# Side-chain substitutions in a minibinder against a YbjQ family protein

## The starting interface

The starting design is a 71-residue helical minibinder that lays its second, third and fourth helices against a YbjQ family protein from Caloranaerobacter. All structures and binding effects described here are inferred by computation, and none has been measured.

Target sequence: MLICGECYKIKKKYHEVSEEELREKILNIREKMKKRFDEFIVVTVPKIEGKRIVKYYNMIVSELVIGTGIFSELGASVIDLIGTTGAYSDKLKEIKNKVMDDLIHKVVKLGANAIVGADAEYMKIGGNMILFSISGTPVLIEDDN

Starting binder sequence: SRARAREILRKIASADPEEAKSYTKDLLHLIIFAEDSDDIVDLITSIIKDPDSDSEEEEGAVYAVFYLENQ

Modelled complex:
């Protein structure tokens, strides 16, 4: 999908529908994507109780490099946040959600509906930068019954 | 919040394709999880429909809605 010079054709598509129709389109996107996230199962263990694994996919990774300067309003480094609670938890949760959402989007494109063996890692990578990474094995699961 | 959403839209408009996808996922997170998500939906709608909208914000919004609609 290109951002390029086809923008006029895409803009025309959304300009031709009413404001109410466009709003409903965006609300439908929200509900569809929320349902995908709510139904998607990510576990750190190799099996999900009550489910059988029908297919395994190759391991997948999502990662984000974090400059400690993006926490400047809080005045703390990401390393200081490891093992702490409090004021930094909302920002860390946001970062974890971004990486997790990216991982799930990649896995959904494969046709999988769950991730097993998930593992999250923080790694200092020189200077004031942290790598945050979540890995796992995408699988297709079905109910046992 | 509206200010965060506007910033993301501008970033989408100026980003290369891979970054634009990443920023669009940031916007999706606001649309799904933000406490004021309904206001963000209304903002995106108004940015696309209002002829006086900032052109970068409109380009970002059009890209984001189109990308997400095809997911």
């Amino acid at each position: 999908m290109l951002i390029c010079g086809e923008c006029y054709k895409i803009k025309k598509k959304y300009h031709e529908v009413s404001e109410e129709e466009l709003r409903e389109k965006i609300l439908n996107i929200r509900e569809k994507m929320k349902k995908r996230f709510d139904e998607f199962i990510v576990v750190t263990v190799p099996k999900i109780e009550g489910k059988r694994i029908v297919k395994y996919y190759n391991m997948i990774v999502s990662e984000l490099v974090i400059g400690t300067g993006i926490f400047s309003e809080l005045g703390a480094s990401v390393i200081d946040l490891i093992g702490t609670t409090g004021a930094y938890s909302d920002k860390l949760k946001e970062i974890k959600n971004k990486v997790m959402d990216d991982l799930i989007h990649k896995v959904v494109k494969l046709g999988a509906n769950a991730i097993v063996g998930a593992d999250a890692e923080y790694m200092k990578i020189g200077g004031n930068m942290i790598l945050f990474s979540i890995s796992g094995t995408p699988v297709l699961i079905e109910d046992d019954n | 919040s509206r200010a965060r959403a506007r910033e993301i839209l501008r970033k989408i408009a100026s980003a290369d394709p891979e970054e634009a996808k990443s920023y669009t996922k940031d916007l999706l997170h606001l649309i799904i999880f933000a406490e004021d998500s309904d206001d963000i939906v209304d903002l995106i709608t108004s940015i696309i429909k209002d002829p006086d909208s900032d052109s970068e914000e409109e380009e970002g919004a059009v890209y984001a809605v189109f990308y997400l609609e095809n997911q």

Binder helix 3 runs along the target surface from H15 to R30, with binder D38 and D42 forming salt bridges to target R30 and R23. Helix 4 covers target I10, Y14 and I29. Helix 2 meets target M33 and F37 and reaches a separate target helix bearing K98, D102 and H105.

Each mutant is compared with the template, the best design up to that point. Substitutions always refer to binder residues.

## Contacts with the target's N-terminal region

I32->V, in helix 2, is expected to leave affinity about where it is. Isoleucine rests against target M33, K34 and F37, whereas the shorter valine reaches only K34. Binder Y63 also picks up target L2, and the template stays unchanged.

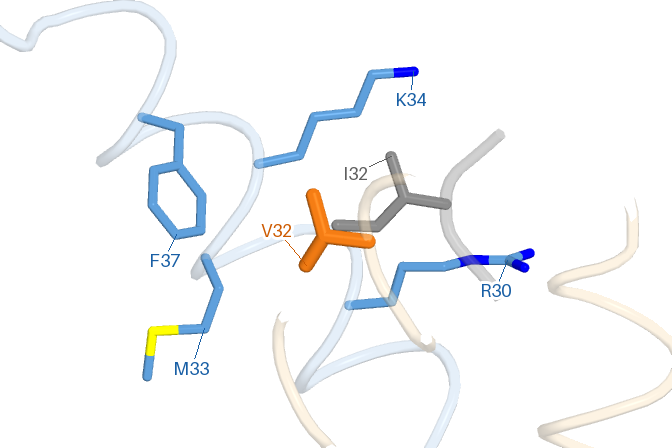
I32->V beside target M33, K34 and F37, with the old side chain in gray, the new one in orange and target residues in blue. These views use one predicted model apiece and draw its polar contacts as dashes; some don't hold up in repeat predictions, and the text doesn't count them.

T45->F/E69->Y is expected to hurt and is set aside. In helix 3, phenylalanine adds target I26 to threonine's contacts with E19, L22 and R23. In helix 4, tyrosine gives up glutamate's salt bridges to target K13 and K25 and its hydrogen bond to Y14, lying instead against V17, L22 and K25. The pose shifts, and binder V41 and I44 lose target I26. Crowding or lost charge pairing could each be responsible.

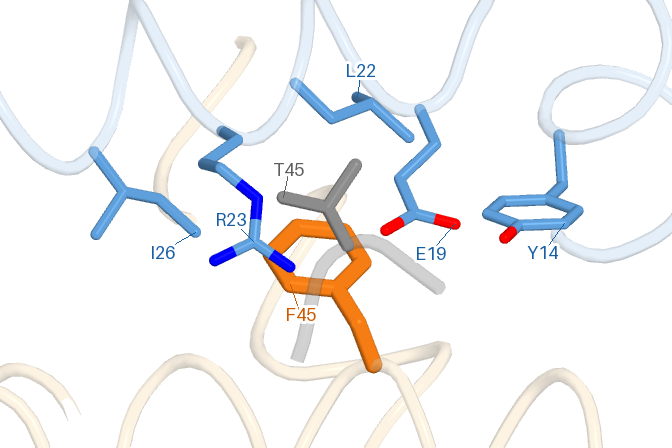
T45->F with target E19, L22, R23 and I26.

With E58->R, in helix 4, little change in affinity is expected. Arginine finds no stable partner, and the hydrogen bonds to target H15 from glutamate and from the backbone of binder I48 disappear. These bonds seem to contribute little, and the template keeps E58.

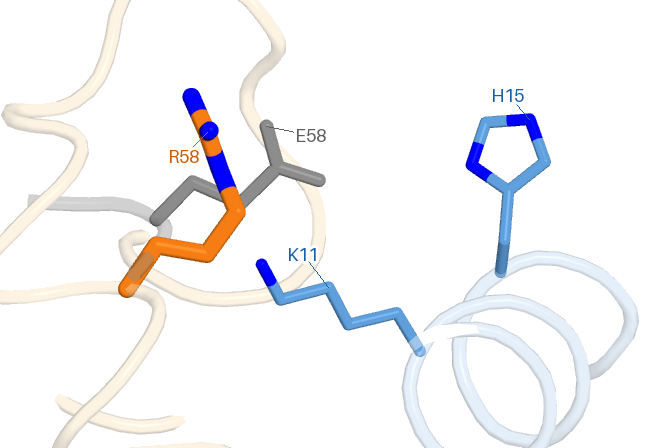
E58->R near target K11 and H15.

Y63->W, also in helix 4, is expected neither to help nor to hurt. Tryptophan touches target L2 where tyrosine touches I3, and binder F33 loses target F37. The larger ring offers no evident advantage and is not adopted.

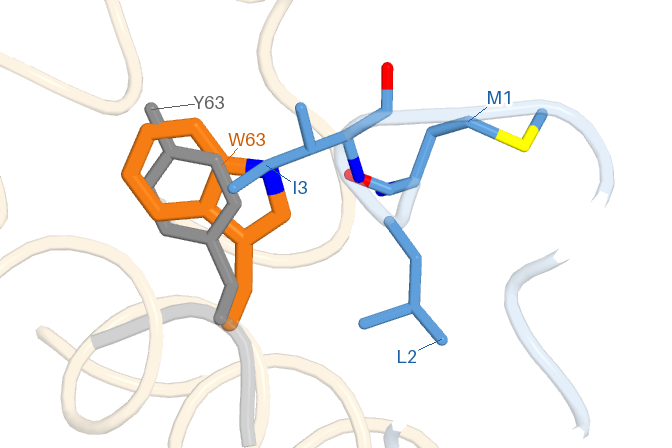
Y63->W beside target M1, L2 and I3.

For Y63->R, the expected effect is likewise negligible. Arginine also trades target I3 for L2. Since both a large ring and a charged chain are tolerated, the contact with the target's N-terminus is probably loose. Tyrosine stays.

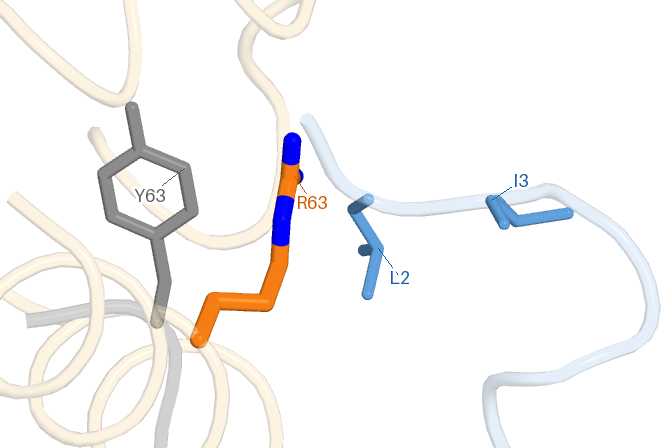
Y63->R beside target L2 and I3.

## The edge of helix 2 and the face of helix 3

L28->A is expected to enhance affinity, and this mutant becomes the template. Leucine leans on target M33, while alanine makes no steady contact. The gains lie elsewhere in helix 2: binder K25 now lies against target V108 and hydrogen-bonds to its backbone, and binder D26 reaches target K109. Although binder I32 loses target F37 and binder Q71 loses M33, removing bulk may let the helix settle more favorably.

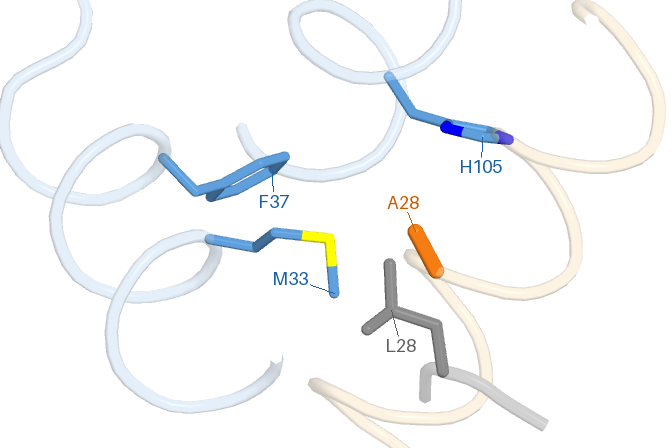
L28->A with target M33, F37 and H105.

No appreciable effect is expected from K49->I, in helix 3. Isoleucine keeps the contacts with target E19 and L22 but cannot reproduce lysine's hydrogen bonds to the backbone of Y14, H15 and V17. Those bonds appear dispensable, perhaps because water can replace them, though a new backbone bond between binder E69 and target K32 may also compensate. Lysine is retained.

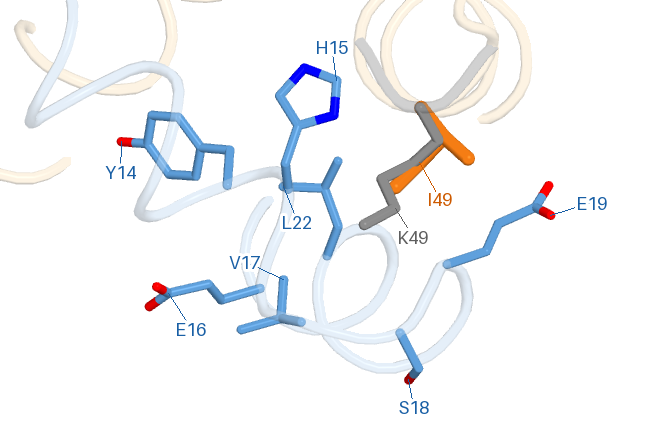
K49->I beside the target stretch from Y14 to E19, and L22.

V41->T, in the same helix, is expected to be neutral. Threonine has nearly the shape of valine and meets the same target residues, I26 and L27, so its hydroxyl seems tolerated. Binder L68 gains a backbone hydrogen bond with target K32, but the template remains as it is.

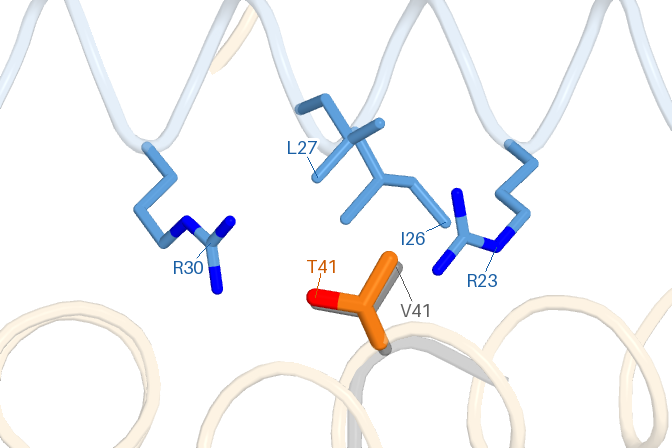
V41->T with target R23, I26, L27 and R30.

## The end of helix 4 and the face of helix 2

L68->K, in helix 4, is expected to reduce affinity sharply and is discarded. Leucine sits against target I29, whereas lysine holds no lasting contact. Helix 2 also suffers, as binder S22 loses target K109 and binder K25 loses V108. A charged side chain probably cannot replace this hydrophobic anchor.

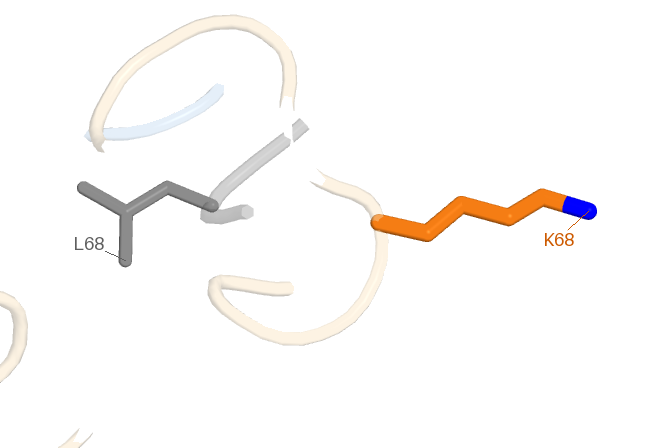
L68->K, with the old binder superimposed on the new pose and no target residue near enough to be drawn.

K25->L/F66->H is expected to help, and both substitutions enter the template. In helix 2, leucine keeps lysine's contacts with target V108 and K109 but loses its hydrogen bond. In helix 4, histidine preserves phenylalanine's contacts with target I10 and Y14. Binder L68 and E69 gain backbone hydrogen bonds with target K32, while binder S22 loses its bond to K109. Removing a positive charge beside target K109 may be favorable, but this mutant cannot separate the two effects.

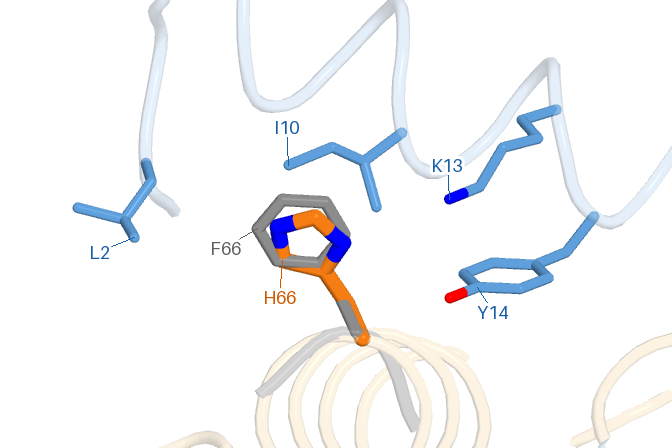
F66->H beside target I10, K13 and Y14.

A large loss of affinity is expected for L68->R, which is not kept. Arginine still reaches leucine's partners, target I29 and M33, but brings positive charge close to target R36. The backbone hydrogen bonds with target K32 vanish, as does that between binder H66 and target Y14. As with lysine, charge seems ill suited to this hydrophobic site, here probably with added repulsion.

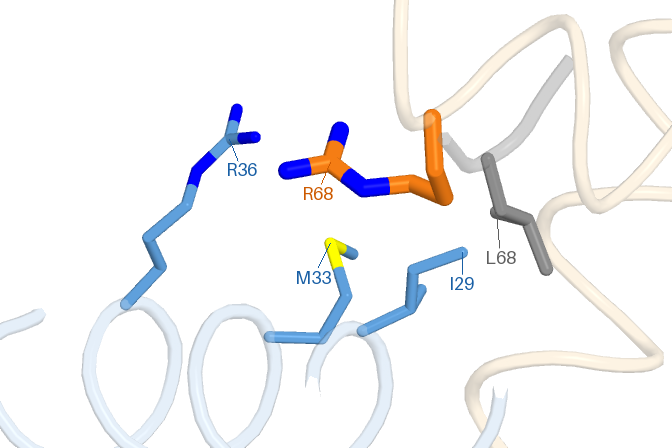
L68->R with target I29, M33 and R36.

D26->M, in helix 2, is expected to hurt severely. Aspartate hydrogen-bonds to target H105 and forms a salt bridge with K109. Methionine does neither and touches target L110 instead. Binder L25 also loses target V108 and K109, and binder F33 loses D101. The carboxylate appears to hold this part of the helix in place, and it stays in the template.

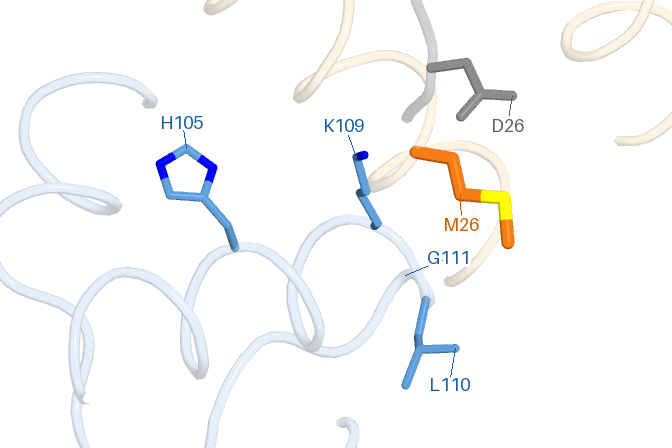
D26->M near target H105, K109 and L110.

H29->Y, a turn further along, is expected to enhance affinity and is carried forward. Histidine lies against target F37 and H105. Tyrosine keeps both, extends to D101 and D102, and hydrogen-bonds to the backbone of D102. Its longer ring and hydroxyl plausibly fill the space between the two target helices better. Binder F33 also gains target K34 and binder Y63 gains M1 and L2, while binder Q71 loses a backbone bond with target R36.

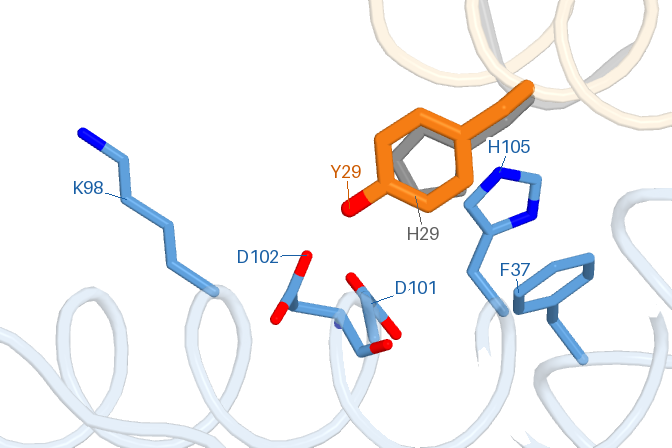
H29->Y among target F37, D101, D102 and H105.

Making F33->Y, also in helix 2, is expected to reduce affinity greatly, so phenylalanine remains. Tyrosine keeps target F37 and D101 but loses K34. That small difference does not explain so large an effect. The added hydroxyl may be unable to find a partner in a confined space.

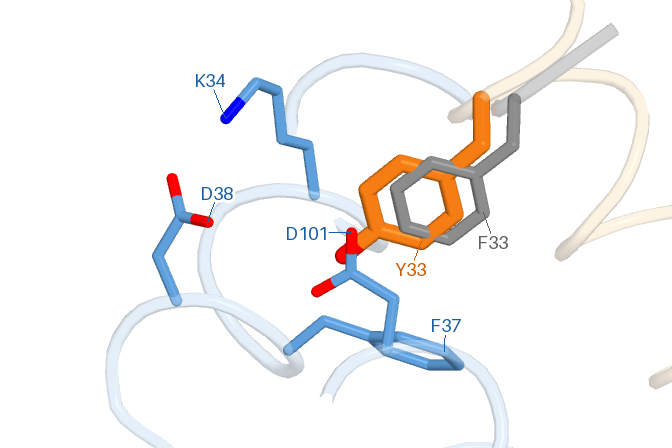
F33->Y with target K34, F37, D38 and D101.

## The middle of helix 3 and its flanking helices

V41->L is expected to make little difference. Leucine keeps valine's contacts with target I26 and L27 and also reaches R30. Binder D38 gains a backbone hydrogen bond with target R23, and binder E58 a salt bridge with target K11. As with threonine, the position seems accommodating, and the template keeps valine.

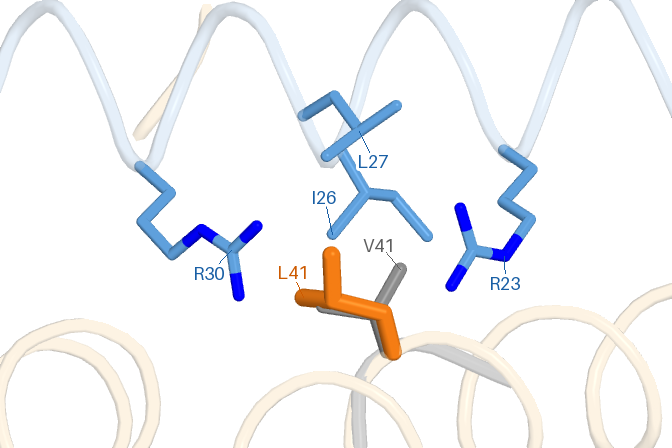
V41->L with target R23, I26, L27 and R30.

For D26->E/L68->A, a steep fall in affinity is expected, and neither is adopted. Glutamate keeps the charge, yet only grazes target H105 and loses the salt bridge with K109. Alanine hardly reaches target I29 and gives up M33 and the backbone bond with K32. Binder Y29 and F33 lose contacts too. Either the longer acid or the smaller hydrophobic group could account for the result.

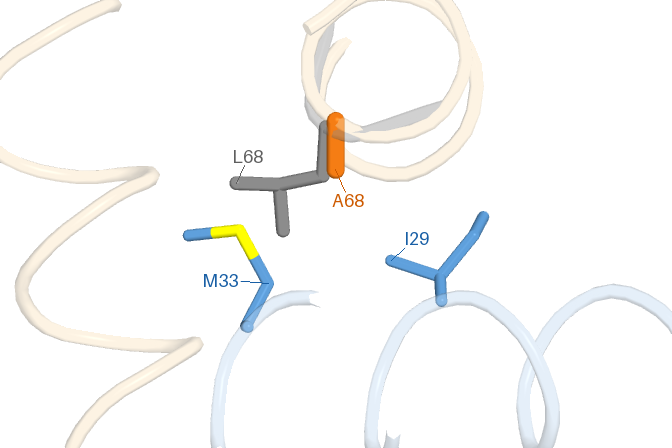
L68->A beside target I29 and M33.

E59->D/H66->F, both in helix 4, is expected to leave affinity essentially unchanged, so the template stands. Glutamate only brushes target M1 and L2, whereas aspartate forms a salt bridge with K11. Phenylalanine restores the starting residue and makes the same contacts as histidine with target I10 and Y14. This hints that K25->L supplies the earlier expected gain, although the accompanying E59->D leaves that uncertain.

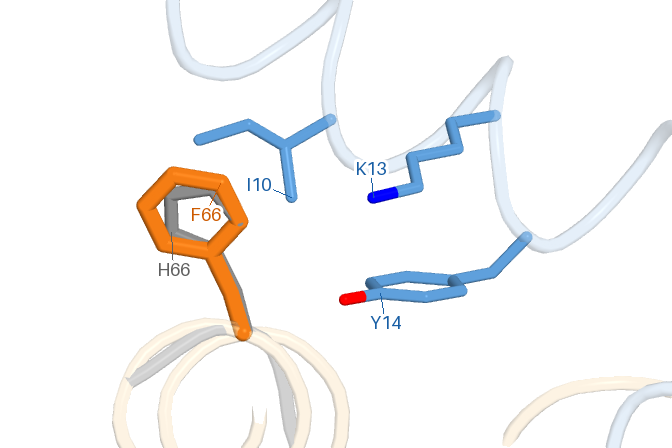
H66->F beside target I10, K13 and Y14.

D26->Y is expected to hurt greatly and is dropped. Tyrosine abandons aspartate's partners, target H105 and K109, to lie against D101 and I104 and hydrogen-bond to D101. Binder R4 gains a salt bridge with target D101, but binder L25 loses target K109, and binder Y29 loses H105 and its bond to D102. As with methionine, new contacts apparently cannot make up for the short carboxylate.

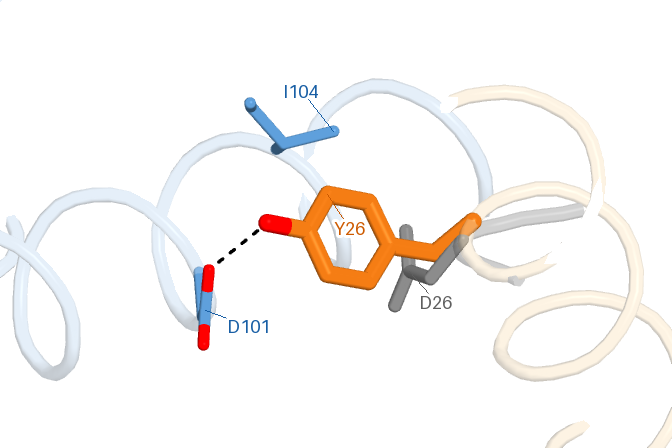
D26->Y with target D101 and I104, the old binder superimposed on the new pose.

## The resulting interface

The best design overall carries K25->L/L28->A/H29->Y/F66->H. Its interface is predicted with confidence, and its expected affinity is far higher than that of the starting design.

Final binder sequence: SRARAREILRKIASADPEEAKSYTLDLAYLIIFAEDSDDIVDLITSIIKDPDSDSEEEEGAVYAVHYLENQ

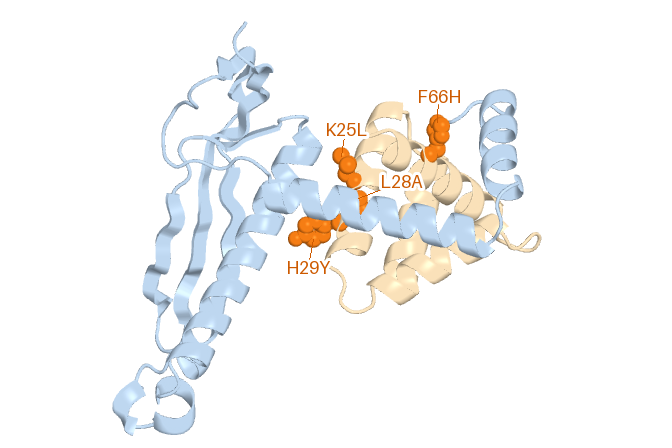
The final complex, with the target in pale blue, the binder in pale orange and side chains that differ from the start as orange spheres.

The predictions favor a close fit between binder helix 2 and the target surface spanning F37 and D101 to K109. They favor aspartate at binder position 26 to pair with target H105 and K109, a small residue at 28, tyrosine at 29 to reach target D102, and phenylalanine at 33 against target F37. Leucine at 25 suits target V108, though it is tested only in combination. In helix 4, they favor leucine at 68 against target I29 and M33.

Helix 3 provides broad contact and, in the final model, acidic partners for target R23 and R30. Binder positions 32, 41, 49, 58 and 63 tolerate the alternatives tried, and 66 appears to accept either ring. The predictions argue against positive charge at 68, a large uncharged residue at 26 and an added hydroxyl at 33. They also disfavor aromatic rings at 45 and 69 together, and lengthening the acid at 26 while trimming the leucine at 68.